# Side-chain changes in a minibinder for nucleoside 2-deoxyribosyltransferase

The target was a bacterial nucleoside 2-deoxyribosyltransferase.

Target sequence: MSAKTTIFLSGGFKSDWQLKVINRYSEKFDFFNPRNHEIKEPHLYASWDIHYVRKCDILFAYMESTNPSGFGLMFELGMAYALNKTIILVDEKSHEDPVFAKYFKIAHQPSSNVFSNLEEAFLFLDKFV

Starting binder: RRRPLTAAQLRALLRSFKEAARNGFREYAKLMLAFAMGLLAAARNEDSSPEIRRLRRRFGEDFLDIFDDDDDDDDDFDFLRDFFFR

Predicted complex (target, then binder):
Amino acid sequence: MSAKTTIFLSGGFKSDWQLKVINRYSEKFDFFNPRNHEIKEPHLYASWDIHYVRKCDILFAYMESTNPSGFGLMFELGMAYALNKTIILVDEKSHEDPVFAKYFKIAHQPSSNVFSNLEEAFLFLDKFV
Amino acid sequence: RRRPLTAAQLRALLRSFKEAARNGFREYAKLMLAFAMGLLAAARNEDSSPEIRRLRRRFGEDFLDIFDDDDDDDDDFDFLRDFFFR
Repeated sequence: MSAKTTIFLSGGFKSDWQLKVINRYSEKFDFFNPRNHEIKEPHLYASWDIHYVRKCDILFAYMESTNPSGFGLMFELGMAYALNKTIILVDEKSHEDPVFAKYFKIAHQPSSNVFSNLEEAFLFLDKFV
Repeated sequence: RRRPLTAAQLRALLRSFKEAARNGFREYAKLMLAFAMGLLAAARNEDSSPEIRRLRRRFGEDFLDIFDDDDDDDDDFDFLRDFFFR
């Protein structure tokens, strides 16, 4: 019995994008979704993140155009990089904001695969068995 | 597998963040610091010396110094302050 590849969902909580990914791929992948735990205490949140980023196969990071910050995403990206995880970055916001694009390039450097929108990333995920 | 950061590498990283913040790249420094904090939090401490543990603590303190100007709009940094000082 083989376990499904597990994806950590990293990104903002302004949209329901996590549900979109989960609903599309629930038969192919398992997911760790930080939005589900409702932990408010920062050091407990960080402990949860470390545990599940360590357990995941892929960190899927989505910087959507309406995300006001990116702070949590970058925190989780640093964990994934230190742990040698496969990183998929969908950087939607950089196409709409050239100033943001300039400094968000830091997130591109550690990422294994960078896409401009969810649809491109989905074509990549479709290739996994 | 990447090796854990040494104390010297952590100091260089911290200096880099301080210089970026002081040179007017405040949003860049915030994102760099968040990335560095995640990297440090995930790094195994099984080989940690007392020096590395002190540096980890000072990293948080120096971050607060960089962004401890009179802007009280930085709610994003309350999480980081608690992470380092709890």

No binder here was made or assayed; all structures and outcomes are computed predictions.

## The second helix near target Met74 and Tyr103

Trial 1 changed binder Leu31, which lay against target Gly70 and Met74, to methionine. The predicted call for p.Leu31Met: about the same. Met31 kept target Met74 and traded Gly70 for Phe100 and Phe104, apparently an even exchange. The starting design remained the incumbent.

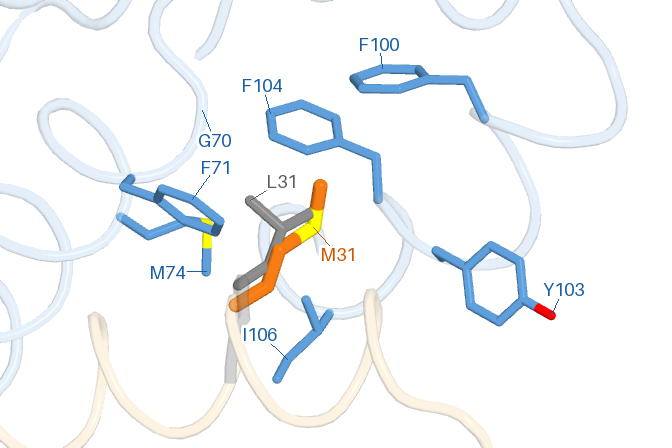
Close-up of p.Leu31Met, with the old side chain gray, the new one orange, and target residues including Met74, Phe100 and Phe104 blue. Throughout, dashed lines are the polar contacts of just the one model drawn; the description keeps to bonds found in a majority of the models.

Trial 2 put tyrosine in place of the same leucine. Predicted binding by the p.Leu31Tyr variant resembled the incumbent's, and the change was not kept. The binder shifted, with Tyr31 meeting target Phe71, Met74 and Phe100, suggesting that this patch accepts several large, mostly nonpolar side chains.

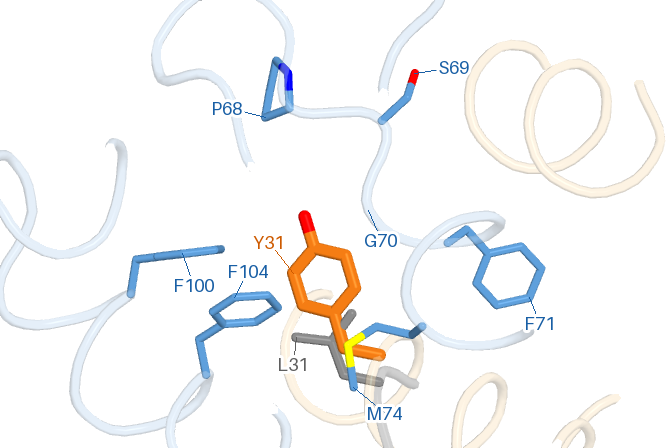
The p.Leu31Tyr change beside target Phe71, Met74 and Phe100.

Trial 3, p.Phe35Tyr, added a hydroxyl to a ring resting on target Met74, Leu77, Gly78 and Pro110. Given this change, the variant was expected to surpass the incumbent in binding, and replaced it. Tyr35 exchanged target Pro110 for Ile106 and hydrogen-bonded to Gln109, probably helping by adding a polar partner while retaining aromatic packing. Elsewhere, binder Glu19 gained a salt bridge to target Lys102.

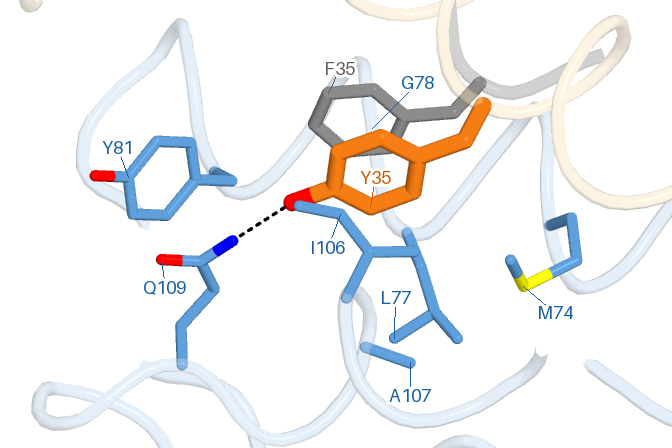
The p.Phe35Tyr change among target Met74, Leu77, Ile106 and Gln109.

Trial 4, p.Met32Trp, enlarged a residue touching target Tyr103. Taken on its own, it appeared to disfavor modelled binding. Trp32 reached target Ile106 and hydrogen-bonded to the Tyr103 backbone, but the binder moved and lost its Glu19 salt bridge. The rigid indole may have fitted only at the expense of other contacts.

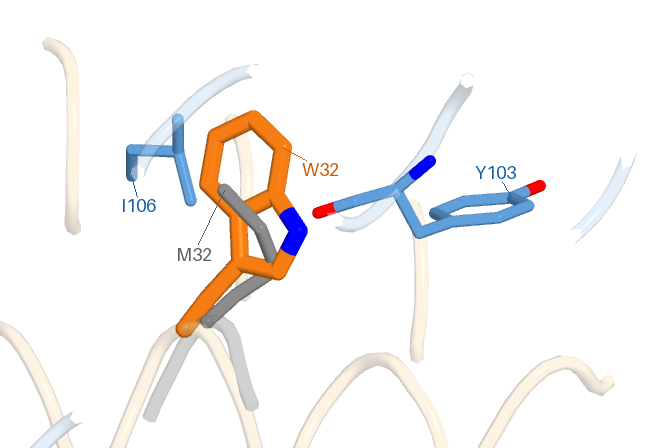
The p.Met32Trp change beside target Tyr103 and Ile106.

## The flanking helices

Trial 5 replaced binder Phe79, which touched target Ala46, with aspartate. The predicted call for p.Phe79Asp: no clear difference, so phenylalanine stayed. Asp79 met target Pro42, while binder Phe77 reached target Phe71 and binder Phe83 reached target Ala46 and Ile50. These neighboring rings may have compensated for the one removed.

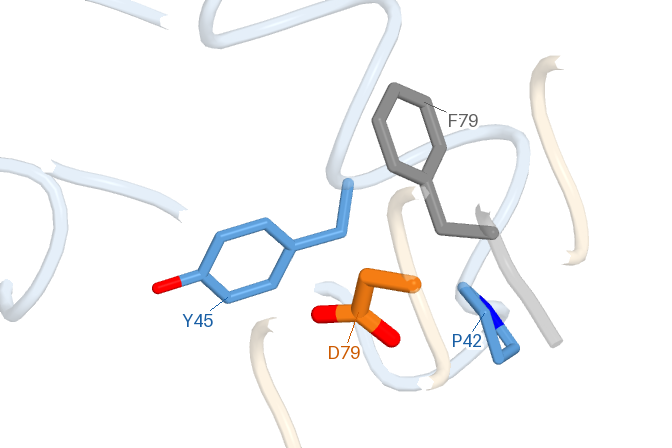
The p.Phe79Asp change near target Pro42 and Tyr45, with the old binder laid onto the new pose.

Trial 6, p.Asn23Ser, shortened a residue that grazed target Tyr103. Predicted binding trailed the incumbent's. Ser23 still grazed that ring, but contacts rearranged elsewhere, including loss of the binder's Glu19 salt bridge, so the cost was perhaps indirect.

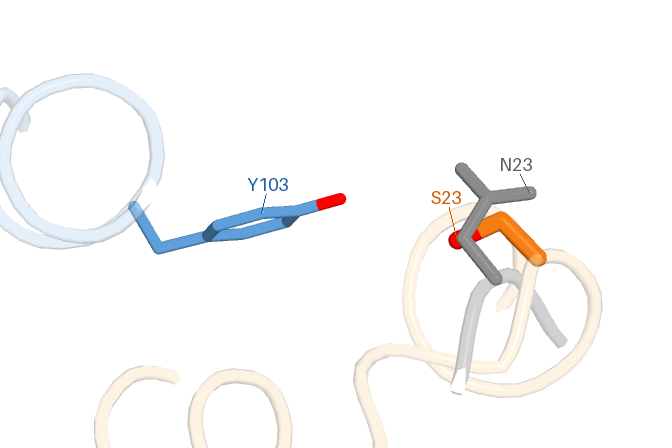
The p.Asn23Ser change beside target Tyr103.

## Around target Gly78 and Lys102

Trial 7, p.Gly38Gln, added a side chain where the binder skimmed target Phe75, Gly78 and Met79. Given this change, the variant was expected to fall far short of the incumbent in binding. It could not be placed reliably on the target. Glycine probably allowed a close approach between helices that left no room for glutamine.

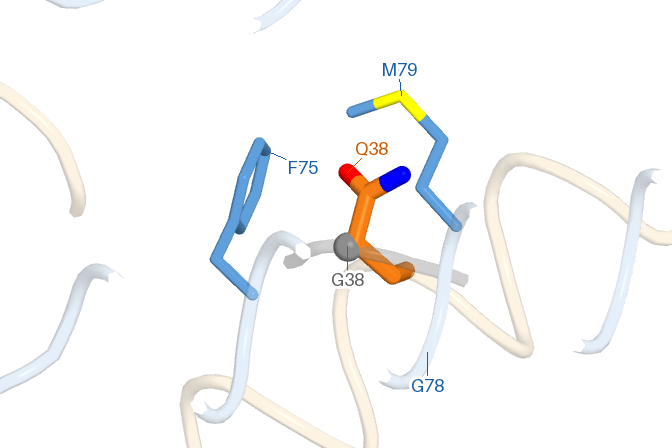
The p.Gly38Gln change facing target Phe75, Gly78 and Met79.

Trial 8, p.Leu13Ile/p.Glu19His, altered a leucine touching target Ile106 and the glutamate paired with target Lys102. Taken together, the changes appeared to disfavor predicted binding. Neither new residue held a steady target contact. Losing the charge pair or the leucine's reach could explain this, but their effects were not separated.

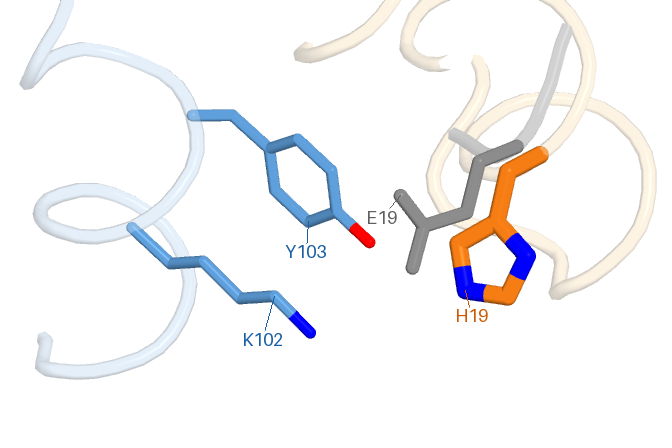
The p.Glu19His change near target Lys102 and Tyr103.

Trial 9, p.Arg3Lys, replaced an arginine that lay along target Tyr81, Ala82 and Asn84 and hydrogen-bonded to these and Ser111. The predicted call: worse. Lys3 kept the charge but no steady contact, suggesting that arginine's broad, hydrogen-bonding guanidinium group was what held this loop in place.

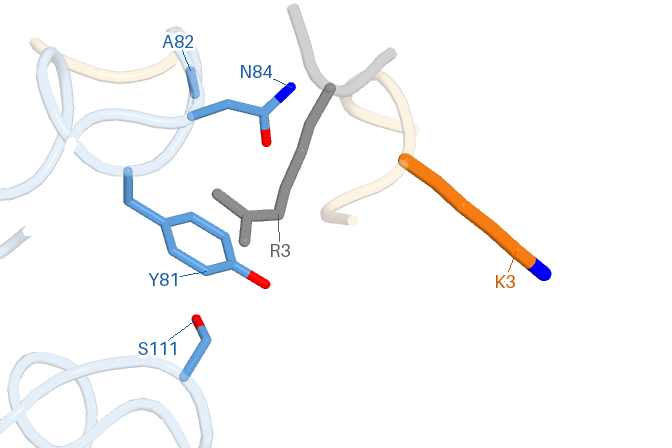
The p.Arg3Lys change beside target Tyr81, Ala82, Asn84 and Ser111.

Trial 10, p.Ala42Ile, enlarged a residue against target Met79 and Leu83. The variant's modelled binding trailed the incumbent's. Ile42 added target Ala82, but binder Leu31 lost target Phe100 and binder Ala34 lost target Phe75. The extra bulk may have loosened packing farther along the helix.

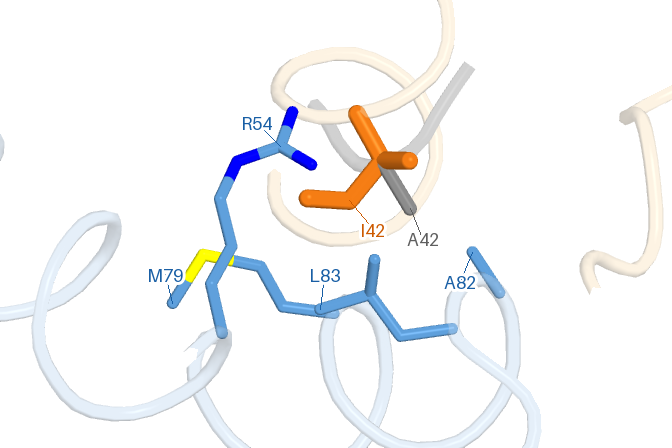
The p.Ala42Ile change against target Met79, Ala82 and Leu83.

Trial 11, p.Glu19Phe/p.Gly38Tyr, put rings in place of target Lys102's salt-bridge partner and the glycine facing target Gly78. Given both changes, binding was expected to fall far below the incumbent's. No trustworthy bound arrangement emerged. Crowding at binder position 38 would fit the glutamine result, though removing the glutamate may also have contributed.

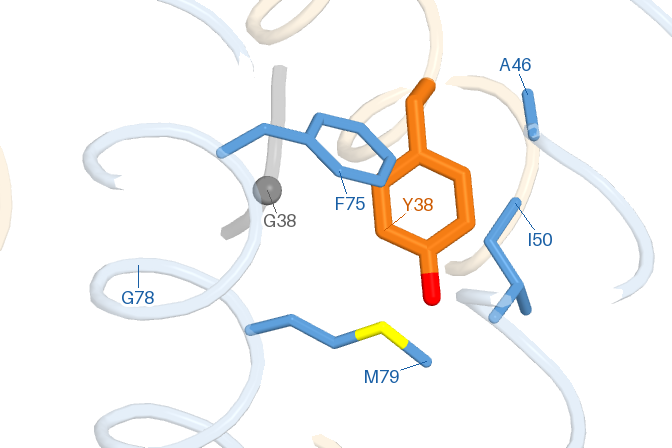
The p.Gly38Tyr change near target Phe75, Gly78 and Met79, with the variant laid onto the earlier design's pose.

## The rim at target Tyr103 and the fourth helix

Trial 12 made p.Leu13Trp/p.Tyr28Phe. Binder Leu13 had touched target Ile106, while binder Tyr28 had covered target Val99, Phe100 and Tyr103 and hydrogen-bonded to Asp97. Taken as a pair, the changes appeared to disfavor predicted binding. The placement was too uncertain to show whether the added bulk or the missing hydroxyl was responsible.

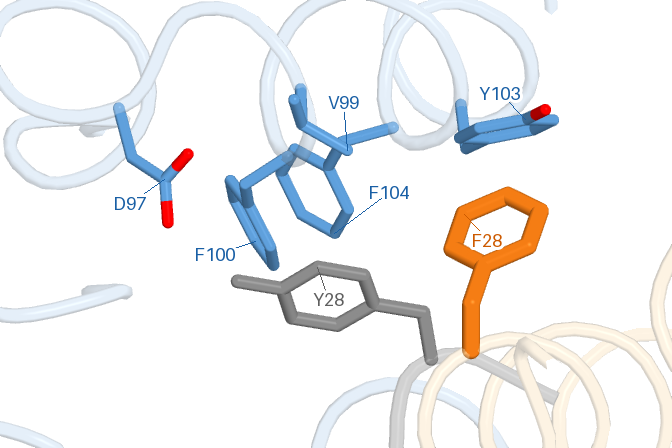
The p.Tyr28Phe change beside target Asp97, Val99, Phe100 and Tyr103.

Trial 13 put histidine at binder Asn23, on the edge of target Tyr103. The predicted call for p.Asn23His: worse. His23 made no lasting contact. As with serine, the binder lost its Glu19 salt bridge and the packing of its Arg3 against target Tyr81, so asparagine may have supported the binder's shape.

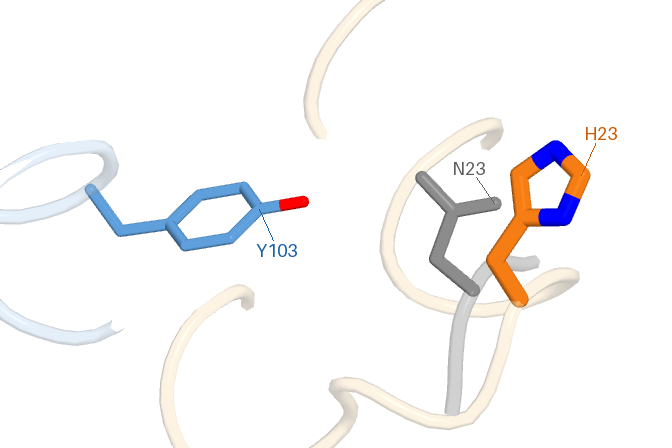
The p.Asn23His change near target Tyr103.

Trial 14, p.Asp82Arg, reversed the charge of a residue with no steady target contact. Predicted binding surpassed the incumbent's, and the change was carried forward. Arg82 had no steady partner either, and binder Lys30 left target Phe71, so the contacts did not explain the gain. Reduced repulsion within the binder's aspartate-rich stretch was one possibility.

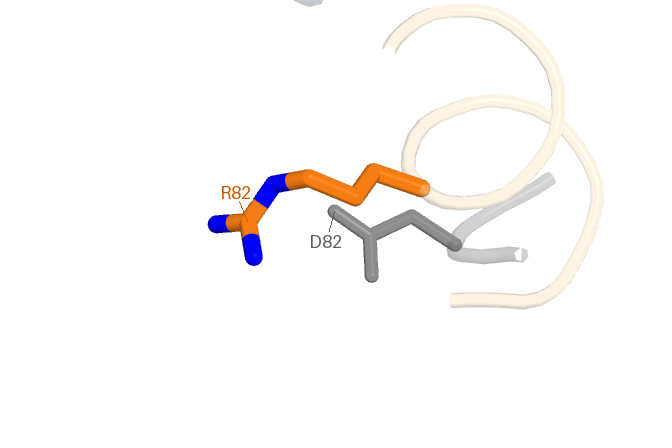
The p.Asp82Arg change, with no target residue close enough to draw.

Trial 15, p.Tyr28Arg, replaced the tyrosine bonded to target Asp97 and lying over Val99, Phe100 and Tyr103. Given arginine here, the variant was expected to fall short of the incumbent in binding. Arg28 kept those neighbors and formed a salt bridge with target Asp97. A flat, rigid ring probably suited this largely aromatic patch better than a flexible, charged chain.

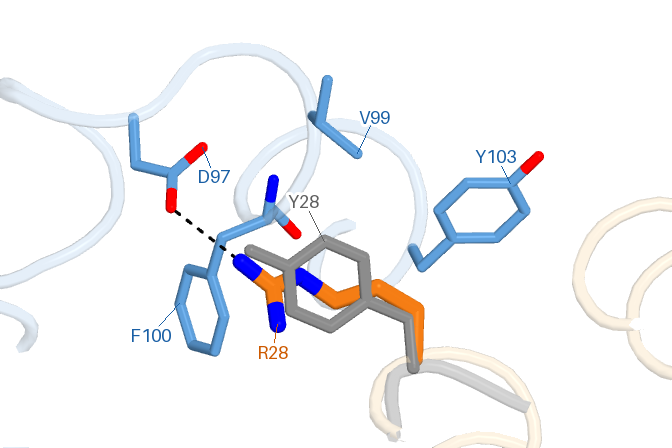
The p.Tyr28Arg change among target Asp97, Val99, Phe100 and Tyr103.

Trial 16, p.Phe83Asp, removed a ring with no consistent target partner. Taken on its own, it appeared to disfavor modelled binding strongly. Asp83 found no partner either, while binder Ala34 lost target Met74 and Phe75, and binder Leu80 lost target Phe71. Phenylalanine may have braced the binder's helices in a way that a carboxylate could not.

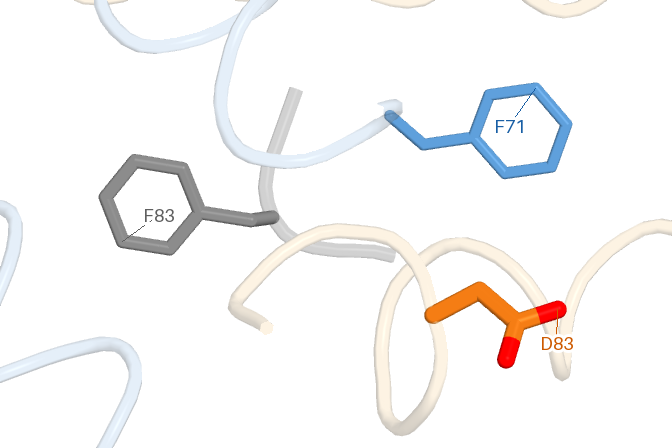
The p.Phe83Asp change and target Phe71, with the old binder laid onto the new pose.

## The patch at target Phe71 and Phe75

Trial 17 made p.Ala41Val/p.Leu80Ile. Binder Ala41 had touched target Phe75 and hydrogen-bonded through its backbone to target Arg54; binder Leu80 had touched target Phe71 and Phe75. The predicted call: far better, and both changes were kept. Val41 retained alanine's contacts and added target Ile50 and Met79, while binder Ile80 kept only target Phe71. Binder Arg82 gained a hydrogen bond to target His43. Fuller hydrophobic packing was a plausible cause, but neither change was tried alone.

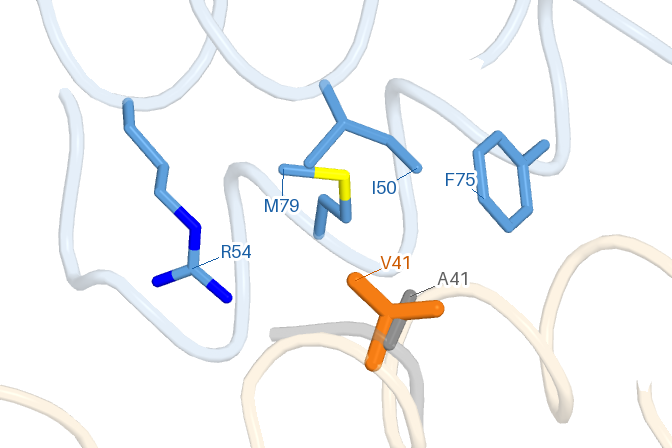
The p.Ala41Val change among target Ile50, Arg54, Phe75 and Met79.

Trial 18, p.Ala34Thr, altered a residue nestled against target Phe71, Met74 and Phe75. Computed binding trailed the incumbent's by a wide margin. Thr34 kept those neighbors, but binder Met37 and Asp76 lost target Phe71. A branched, hydroxyl-bearing side chain probably fitted poorly in this snug, nonpolar site.

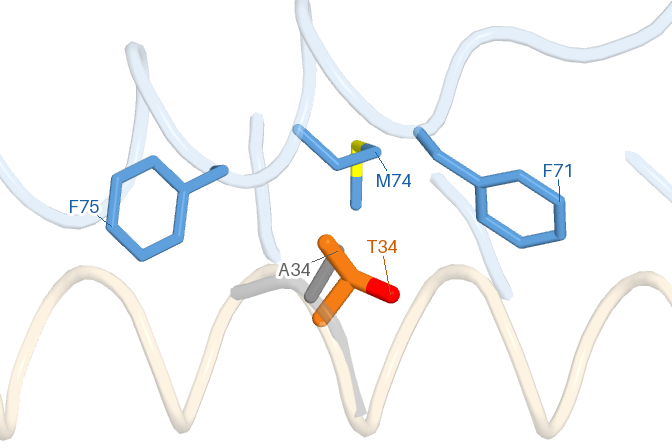
The p.Ala34Thr change against target Phe71, Met74 and Phe75.

Trial 19, p.Phe79Ala, trimmed a ring that by then touched target Ala46 and Phe71. Given this change, the variant was expected to bind far less well than the incumbent. Ala79 held no steady contact. Unlike with aspartate in an earlier incumbent, no neighboring rings gained contacts, which may explain the different outcomes.

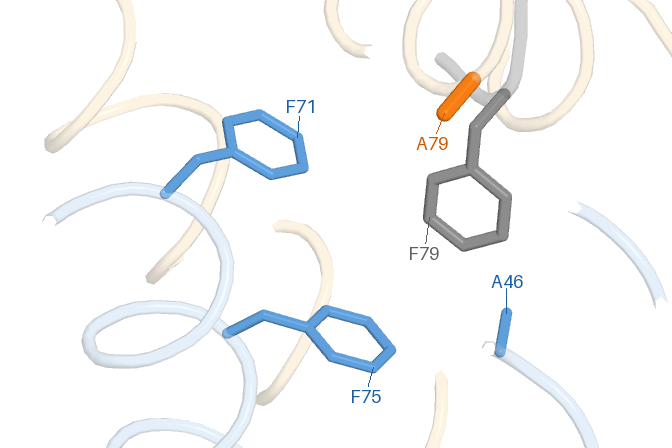
The p.Phe79Ala change near target Ala46, Phe71 and Phe75.

## The whole interface

The best design came from trial 17 and carried p.Phe35Tyr/p.Ala41Val/p.Leu80Ile/p.Asp82Arg. Its predicted binding was far better than the starting binder's.

Final binder: RRRPLTAAQLRALLRSFKEAARNGFREYAKLMLAYAMGLLVAARNEDSSPEIRRLRRRFGEDFLDIFDDDDDDDDDFDFIRRFFFR

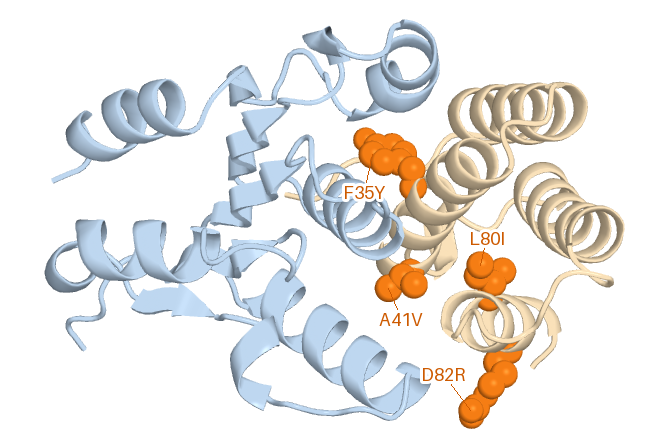
The final complex, with the target pale blue, the binder pale orange and side chains that differ from the start as orange spheres.

The predictions favored a binder helix fitted closely to the nonpolar surface around target Phe71, Met74, Phe75 and Gly78. On the binder, that meant small residues at Ala34, Gly38 and Ala42, and tyrosines at positions 28 and 35 that both packed and hydrogen-bonded. Val41 and Ile80 were favored as a pair, while position 31 accepted leucine, methionine or tyrosine.

Around that core, the predictions favored binder Arg3 for its hydrogen bonds, a ring at position 79 in the final setting, and retaining Leu13 and Glu19, though neither was changed alone. Binder Asn23, Arg82 and Phe83 were also preferred, despite little direct contact when tried. The predictions argued against adding bulk at the binder's small positions or Met32, placing a hydroxyl at position 34, or trading the rings at 28 and 83 for charges.